A small designed binder against a DUF317 domain-containing protein from Streptomyces

The surface covered here belongs to a DUF317 domain-containing protein from Streptomyces, and it has two main parts. One is an exposed edge of a β-strand, whose backbone is free to pair with a strand from a partner. The other is a neighbouring helix with the loop that follows it, offering threonines, leucines and an arginine. The binder is a single chain of 71 residues that lays its second strand along the target's edge and brings its last helix near the target's helix. Every structure and every outcome below is computed, not measured: each edit is judged by how a structure prediction model rates the interface with and without it. Whether any of these designs binds in reality is unknown.

Target sequence: MTAIEETGTARTGKSTQTGSSQLSAGEATRSLTLPHLPYADAVHAALAAAAMPPAVLEVGVRDAQPEAKRRAPVLFMRFVWPVGSTLLTDDVRSKGLTLAWSHVTGWSAHNAADDAELLEVDPLADPRLIAMAALDLAEQDLSLLWSPPDGTAGRWSEAVYLDIALVHFDEQDGGLR

Starting binder sequence: MEAVLIVKDKKTGTISIIYASKEEAEELADELLEDGNFLVVMIDENGERYPGYVDEEDAEEMLEFAEEVLR

Structure prediction before any mutation:
């Protein structure tokens, strides 16, 4: 019972935890600080449902870097299947797989050999489409371009709320400092 | 995923939440603390908190942040 709760429901539940309790001002502010957390939860759930649970899920905000072309904070997430993961086929397993997302560049795939590929999907793509990409990329070297299956164009059902939050995120930081 | 790390990179200001197995989370936390540029709080499957920090003021701030994020 306890172990099952820990694997994923806690993150999703915390946006609505304490049952019928209403969000306090502090909780609302925290939600606006990491507005992409519900999307990360949805993608994680889809990956788990596809039997592709990542070993590591990271969700965060990266502050503006002096050396970066972009001078504003970036929201990001990463889903990691490390080198040696049994979920990857032998050819991919030696390099690992990371699915990365940022609110600026959308979805991309990476490995430990520094190969990278921008994925041909909506930045707020349906989590099930991301799970399909993971399944395909678990069997396909990143030297080959991945394309989504025909007729698989869709956005996350809650994308409109995240779109709004991302606009506020960029405006609040000024984006231009 | 049995453990959660709350991580702050003191040098860049990067803040992240990392979900992993307890074994992987412990390894990641050890690496980050050894680097010296990170504040790390680990929360295990039982809700036990294991702050790793450079000084007491930073640790207290990170624990407050972790509670707000994970509440």
């Amino acid at each position: 019972m306890t172990a099952i709760e820990e694997t994923g429901t806690a993150r999703t539940g915390k946006s609505t935890q304490t049952g019928s309790s209403q969000l306090s001002a502090g909780e609302a502010t925290r939600s606006l600080t990491l507005p992409h957390l519900p999307y990360a939860d949805a993608v994680h759930a889809a990956l788990a449902a596809a039997a592709m649970p990542p070993a590591v899920l990271e969700v965060g905000v990266r502050d503006a870097q002096p050396e970066a072309k972009r001078r504003a904070p970036v929201l990001f997430m990463r889903f990691v299947w490390p080198v040696g993961s049994t979920l990857l086929t032998d050819d991919v397993r030696s390099k690992g797989l990371t699915l990365a997302w940022s609110h600026v560049t959308g979805w991309s795939a990476h490995n430990a050999a520094d190969d990278a590929e921008l994925l041909e999907v909506d930045p707020l793509a349906d989590p099930r489409l991301i799970a399909m990409a993971a399944l395909d990329l678990a069997e396909q070297d990143l030297s080959l371009l991945w394309s989504p299956p025909d007729g698989t164009a869709g956005r996350w059902s809650e994308a409109v709320y995240l779109d709004i939050a991302l606009v506020h995120f960029d405006e609040q930081d000024g984006g231009l400092r | 995923m049995e453990a959660v790390l709350i991580v702050k990179d003191k040098k860049t200001g990067t803040i992240s939440i990392i979900y992993a197995s307890k074994e992987e989370a412990e390894e990641l936390a050890d690496e980050l603390l050894e680097d010296g540029n990170f504040l790390v709080v680990m929360i295990d499957e039982n809700g036990e908190r294991y702050p790793g920090y450079v000084d007491e003021e930073d640790a207290e701030e990170m624990l407050e942040f972790a509670e707000e994020v994970l509440r």

In the starting model, binder residues Ile15, Ile17 and Tyr19 form backbone hydrogen bonds with target residues Val61, Val59 and Leu57. Between them, binder Ser16 hydrogen-bonds to target Glu58, and binder Ile18 also lies against Glu58. Binder Thr14 rests on target Arg62 and Phe76, and binder Met1 sits in a pocket lined by target His44, Pro54, Val56 and Leu57. This starting design is the first template; each variant is compared with the template of the moment and replaces it only if it is rated better.

The first variant carries two edits, Met1 to Tyr and Ile15 to Val. It is less likely to bind, by the model, and the template stays as it was. Tyr1 gains hydrogen bonds to target His44 and to the backbone of target Pro54, but it no longer packs against Pro54 or Val56. Val15 keeps the backbone bond to target Val61. One possible reading is that a polar, bulkier ring suits this largely greasy pocket less well than methionine does, though the pair of edits leaves the blame unassigned.

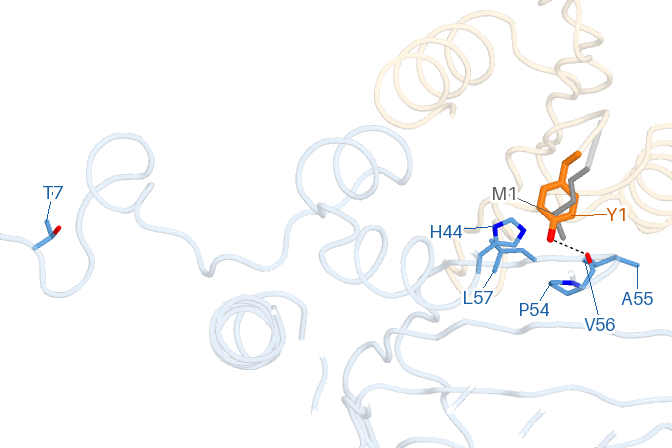
Met1 to Tyr near target His44, Pro54, Val56 and Leu57, with the old side chain in gray, the new one in orange and the target's residues in blue. These views use one predicted model apiece and draw its polar contacts as dashes; a bond that most other predictions lack is treated as absent in the text.

The next variant changes Gly36 to Pro, in a binder loop away from the interface. The model rates it more likely to bind, and it becomes the template. Neither glycine nor proline has a steady contact with the target, although the predicted pose shifts. Proline is the more rigid residue, so a steadier loop is a plausible cause, but the contacts themselves do not explain the gain.

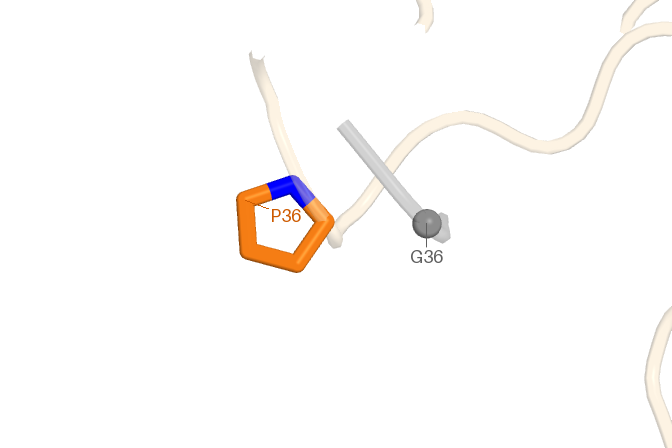
Gly36 to Pro, with the old binder laid onto the new pose and no target residue close enough to be drawn.

Met42 to Val follows, in the binder's third strand. This variant is about as likely to bind as the template, so the template is kept. Both side chains are hydrophobic, and neither has a steady contact with the target. The pose moves somewhat, without any clear consequence for the prediction.

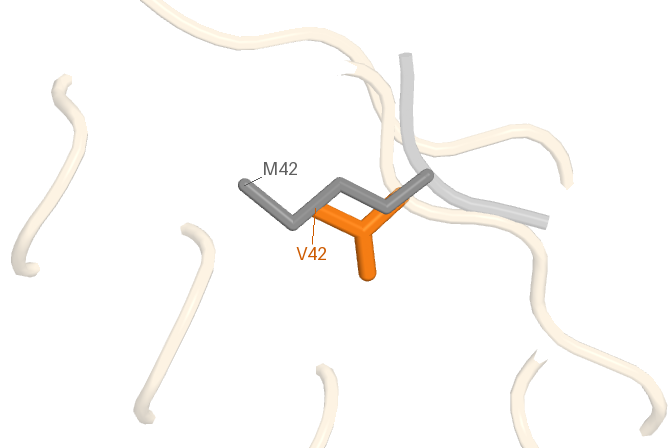
Met42 to Val, with no target residue close enough to be drawn.

Gly52 to Arg places a long, positively charged side chain in another binder loop. By the model, the likelihood of binding hardly changes, and the template stands. Arg52 finds no steady partner on the target, just as Gly52 had none. Charge alone brings little here if it has nothing to meet.

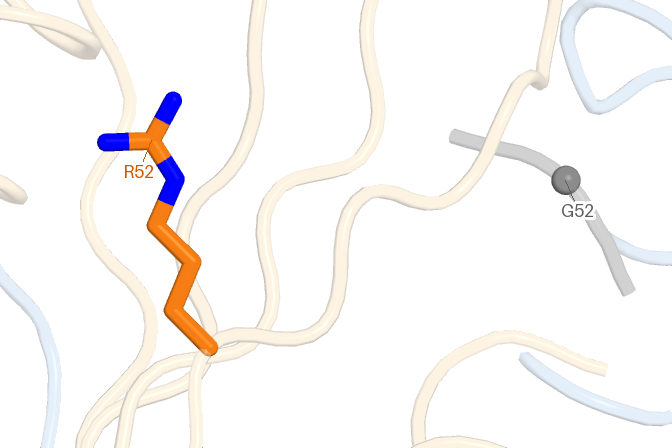
Gly52 to Arg, with the old binder laid onto the new pose and no target residue close enough to be drawn.

Met1 to Tyr now appears by itself, on the template that carries Pro36. The variant is less likely to bind, in the model's estimate, and is not carried forward. The exchange of contacts is the one seen before: Tyr1 gains hydrogen bonds to target His44 and to the backbone of Pro54, while methionine's packing on Pro54 and Val56 is lost. With no second edit present, the tyrosine is enough to account for a decline, which suggests that the new polar contacts do not repay the lost hydrophobic ones.

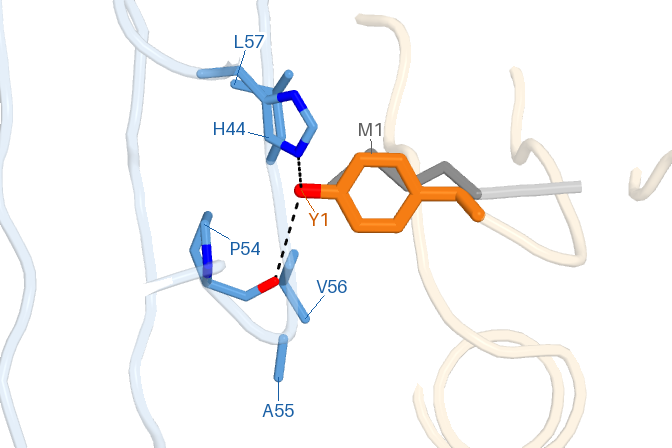
Met1 to Tyr on the template with Pro36, near target His44, Pro54, Val56 and Leu57.

Ile18 to Thr alters the binder strand that pairs with the target. The result is far less likely to bind, according to the model, and the template remains. Ile18 packs against target Glu58, whereas Thr18 makes only slight contact with Val56, Leu57 and Glu58. Threonine is smaller and more polar than isoleucine, so lost hydrophobic bulk is a likely part of the reason.

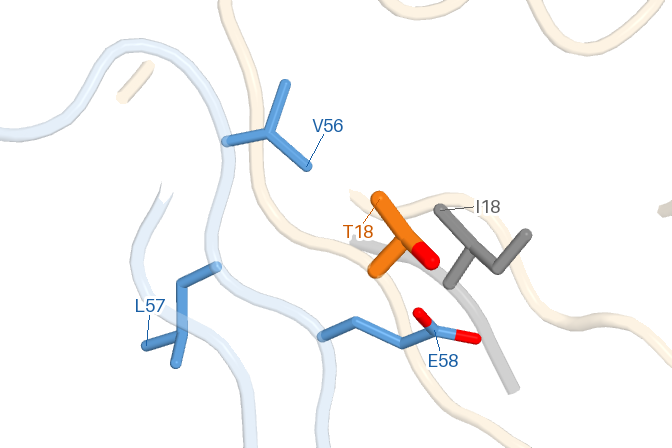
Ile18 to Thr, beside target Val56, Leu57 and Glu58.

Another variant combines Ser16 to Leu with Ala59 to Met. It is far less likely to bind, by the model, and the template does not change. Ser16 hydrogen-bonds to target Glu58 and packs on it; Leu16 loses both and lies on target Phe76 instead, in a pose that is clearly different. Residue 59, in the binder's second helix, has no steady target contact before or after. Leucine cannot hydrogen-bond to the glutamate through its side chain, which may contribute, but the two edits are not separated here.

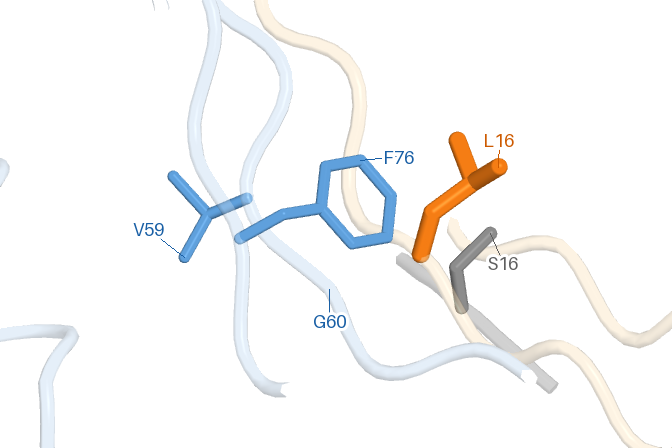
Ser16 to Leu, with the old binder laid onto the new pose, near target Val59, Gly60 and Phe76.

Two edits in the binder's second helix come next, Ala59 to Ser and Phe65 to Trp. Together they leave the predicted chance of binding about where it was, and the template is retained. Ser59 has no steady target contact, like the alanine before it. Trp65 packs on target Leu34, where Phe65 in this template has no steady contact. Both aromatic residues are hydrophobic, and the extra contact from the larger one does not show up as a net benefit.

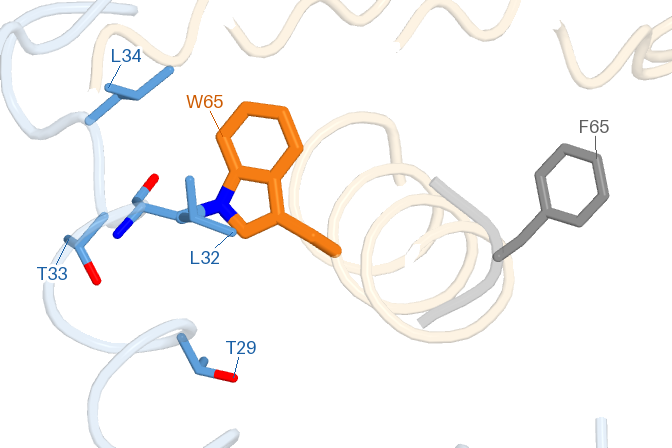
Phe65 to Trp, with the old binder laid onto the new pose, near target Thr29, Leu32, Thr33 and Leu34.

Arg49 to Leu and Glu68 to Arg are then made together. This variant is more likely to bind, the model predicts, and it becomes the new template. Leu49 makes no steady target contact, and neither did Arg49. Arg68, in the binder's second helix, now packs on target Thr29 and Arg177, and its backbone hydrogen-bonds with that of target Arg30. Elsewhere, binder Gly13 gains a backbone bond with target Asp63, while Met1 loses its packing on Val56 and Leu57. The longer side chain at position 68 may help by reaching the target's helix, but the credit cannot be divided between the two edits.

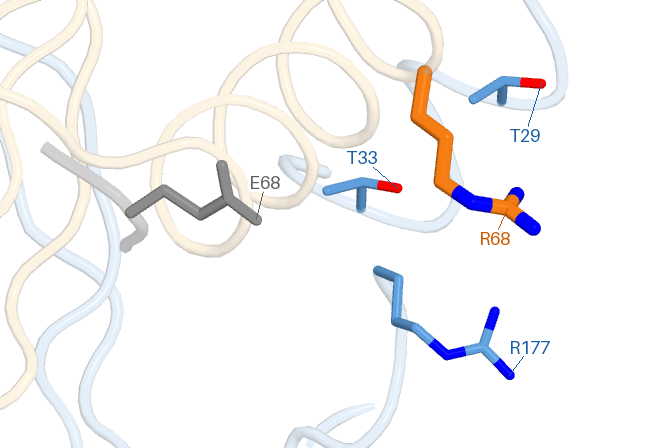
Glu68 to Arg, with the old binder laid onto the new pose, near target Thr29, Thr33 and Arg177.

Ser16 to Ala is paired with Tyr50 to Ile in the following variant. It is less likely to bind, as the model sees it, and the template is kept. Ala16 still packs on target Glu58 but no longer hydrogen-bonds to it. Residue 50 has no steady target contact in either form. Met1 regains its packing on Val56 and Leu57, yet two backbone hydrogen bonds disappear, from binder Thr12 to target Gln65 and between binder Gly13 and target Asp63. The missing hydroxyl at position 16 is a reasonable suspect, not yet an isolated one.

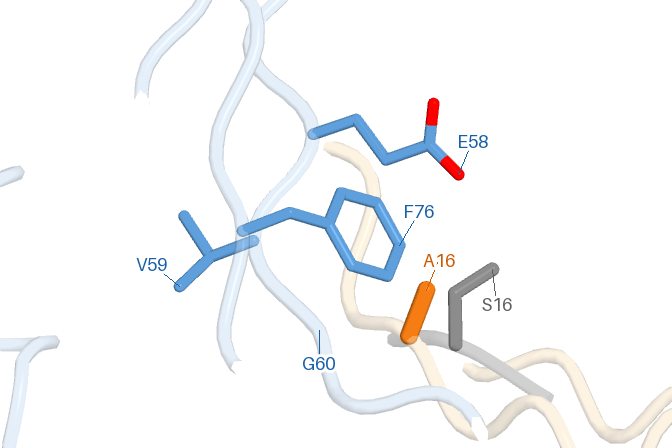
Ser16 to Ala, made together with Tyr50 to Ile, near target Glu58, Val59, Gly60 and Phe76.

Ser16 to Ala on its own gives a variant that is also less likely to bind, in the model's view, so the template stays in place. Again the packing on target Glu58 survives and the hydrogen bond does not. The bond between Gly13 and target Asp63 is lost as well, along with packing of binder Phe65 on target Thr33. This single edit suffices for a decline, which fits the idea that a small polar side chain is useful opposite the glutamate.

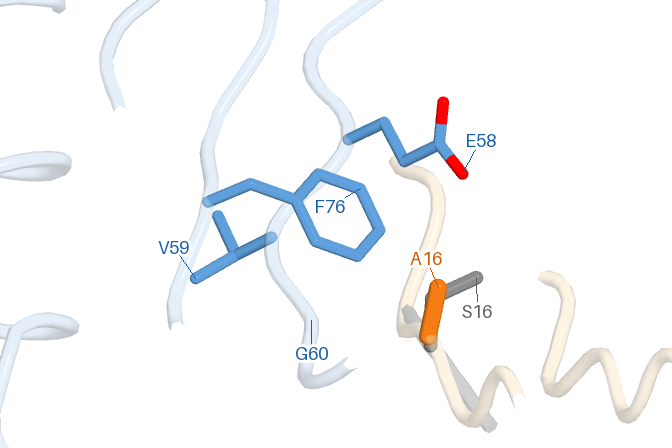
Ser16 to Ala alone, with the old binder laid onto the new pose, near target Glu58, Val59, Gly60 and Phe76.

Ile15 to Arg swaps a hydrophobic residue for a charged one in the pairing strand. The variant is rated about as likely to bind, and the template is unchanged. Arg15 keeps the backbone hydrogen bond with target Val61 and also packs on that valine. Met1 regains contact with Val56 and Leu57, while Gly13 loses its bond with Asp63. Since the backbone bond does not depend on the side chain, its survival may be why the position tolerates so large a change.

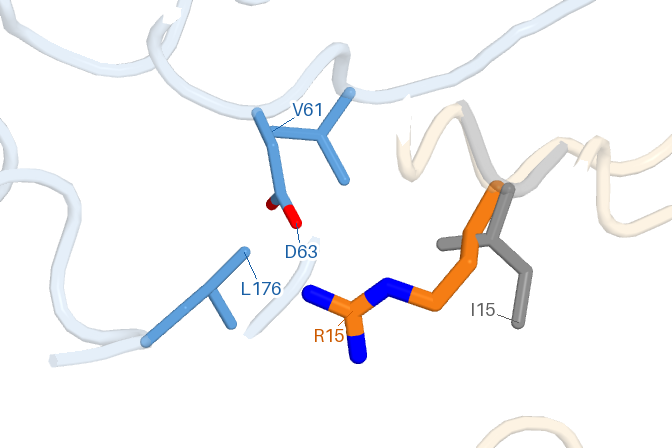
Ile15 to Arg, near target Val61, Asp63 and Leu176.

Arg71 to Pro changes the binder's last residue. By the model this variant is more likely to bind, and it becomes the template. Arg71 only grazes target Gly26 and Arg30, and Pro71 only grazes Arg30. Removing a positive charge from beside a target arginine could ease some repulsion. Other contacts move too: Met1 packs once more on Val56 and Leu57, and Ile17 exchanges target Leu34 for Val59.

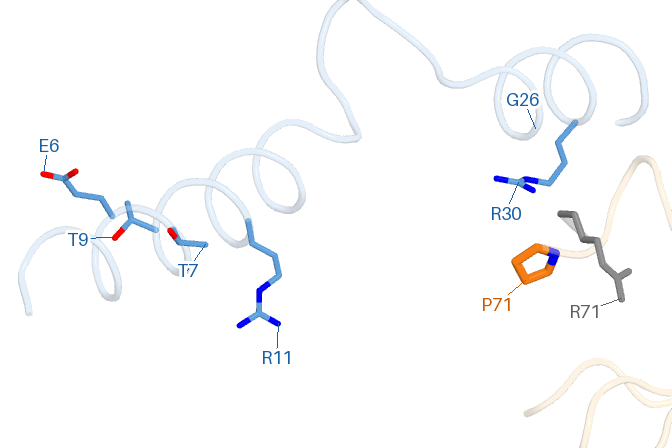
Arg71 to Pro at the end of the binder, near target Gly26 and Arg30.

Ser16 to Ala returns, this time with Ala20 to Thr. The pair is far less likely to bind, by the model's reckoning, and the template holds. Ala16 loses the hydrogen bond to target Glu58 as before. Thr20 gains a hydrogen bond to the backbone of target Ala55 and packs on Val56, where Ala20 only grazed both. Against that, Thr12 loses its backbone bond to Gln65, Ile17 its packing on Val59, and Glu24 its packing on Ala55. The fall is larger than Ser16 to Ala gave alone, though that comparison was made on an earlier template.

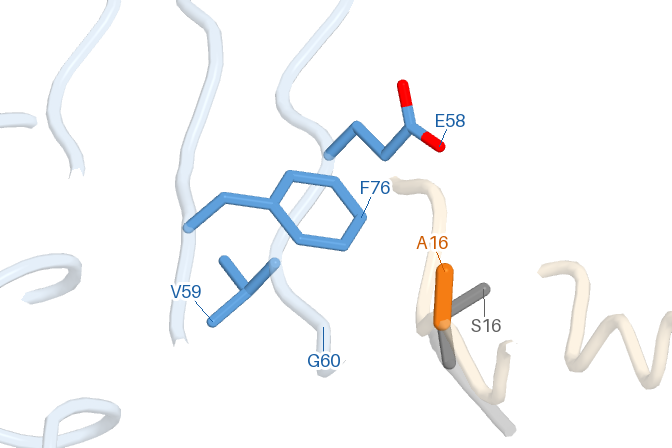
Ser16 to Ala, made together with Ala20 to Thr, with the old binder laid onto the new pose, near target Glu58, Val59, Gly60 and Phe76.

Ala20 to Thr alone produces a variant that is far less likely to bind, the model finds, and it is set aside. The new hydrogen bond to the backbone of target Ala55 and the packing on Val56 are both present. At the same time, Glu24 leaves Ala55 and Arg68 leaves Thr33. The single edit is therefore enough for a large decline, perhaps because the bigger side chain disturbs the fit around it. A gained hydrogen bond is no guarantee of a better interface.

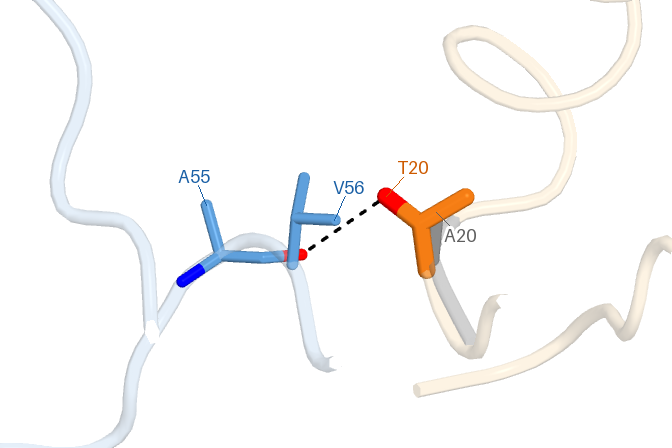
Ala20 to Thr alone, with the old binder laid onto the new pose, near target Ala55 and Val56.

Phe38 to His lies in the binder's third strand. This variant is less likely to bind, by the model, leaving the template as it stands. Neither side chain has a steady contact with the target, so any effect must be indirect. Ile17 trades Val59 for Leu34, Phe65 loses Leu34, and Arg68 loses Thr33. Histidine is more polar than phenylalanine, but the contacts do not show how that leads to these changes.

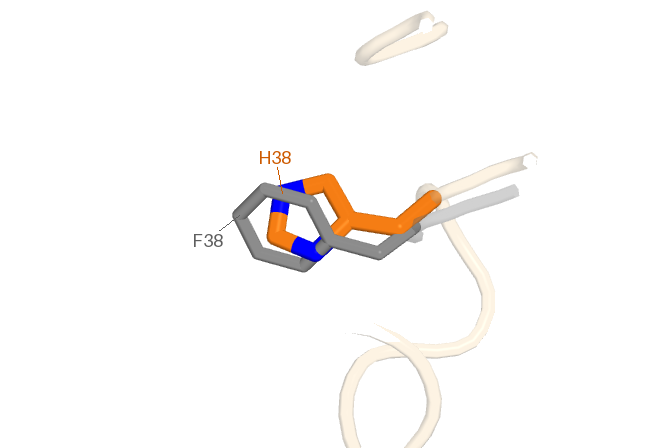
Phe38 to His, with no target residue close enough to be drawn.

Pro51 to Glu puts a flexible, negatively charged residue into a binder loop. It makes binding less likely, on the model's estimate, and the template is not replaced. Position 51 has no steady target contact in either form. Ile17 again moves from Val59 to Leu34, and Arg68 again loses Thr33. Loss of proline's rigidity is a possible cause, but the contacts leave it unproven.

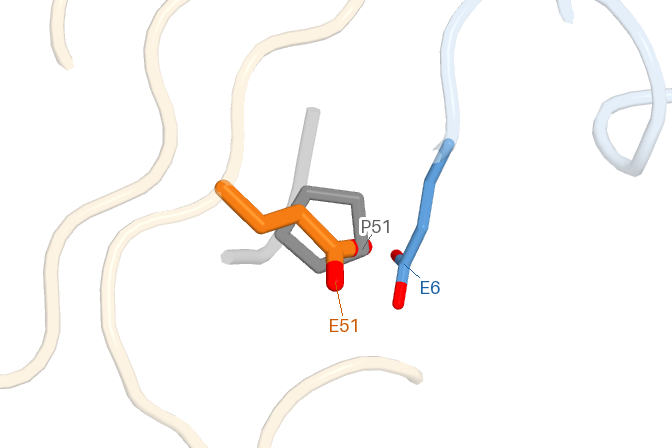
Pro51 to Glu, with the old binder laid onto the new pose, near target Glu6.

The best design overall is thus the template with Pro36, Leu49, Arg68 and Pro71. It is far more likely to bind than the starting design, by the model, and its predicted interface is a confident one.

Final binder sequence: MEAVLIVKDKKTGTISIIYASKEEAEELADELLEDPNFLVVMIDENGELYPGYVDEEDAEEMLEFAERVLP

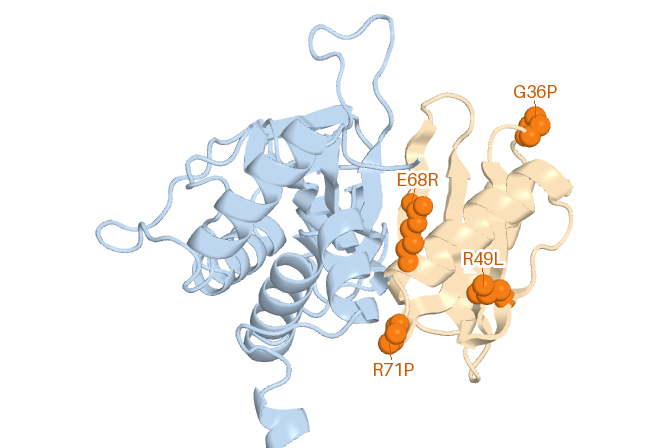
The whole final complex, with the target in pale blue, the binder in pale orange and the side chains that differ from the start shown as orange spheres.

What this target wants, as far as the predictions go, is first a strand that pairs with its exposed edge. Binder Ile15, Ile17 and Tyr19 hold backbone bonds to target Val61, Val59 and Leu57, and Gly13 adds one to Asp63. At position 15 the side chain seems flexible, since arginine does about as well as isoleucine; valine was seen only beside another edit. Position 16 favors serine, which can hydrogen-bond to target Glu58: alanine alone is worse, and leucine fares far worse in company with a second edit. Position 18 favors a bulky hydrophobic residue over threonine, and position 20 favors small alanine, even though threonine gains a hydrogen bond there. Position 1 favors methionine against His44, Val56 and Leu57, with tyrosine the poorer choice.

The target's helix and the loop after it, around Thr29, Thr33 and Leu34, receive Phe65, Arg68 and Val69 from the binder's last helix. A hydrophobic aromatic residue suits position 65, where tryptophan, tested beside another edit, brings no clear gain. A long arginine at 68 looks favorable, though its benefit was never separated from that of Leu49. At the chain's end, proline is preferred to an arginine beside target Arg30. Away from the interface, the predictions favor proline at 36 and 51 and phenylalanine at 38, for reasons the contacts do not settle. The things to avoid are losing the partner of Glu58, trimming the bulk at 18, crowding position 20, and counting a new hydrogen bond as a gain before weighing what it displaces.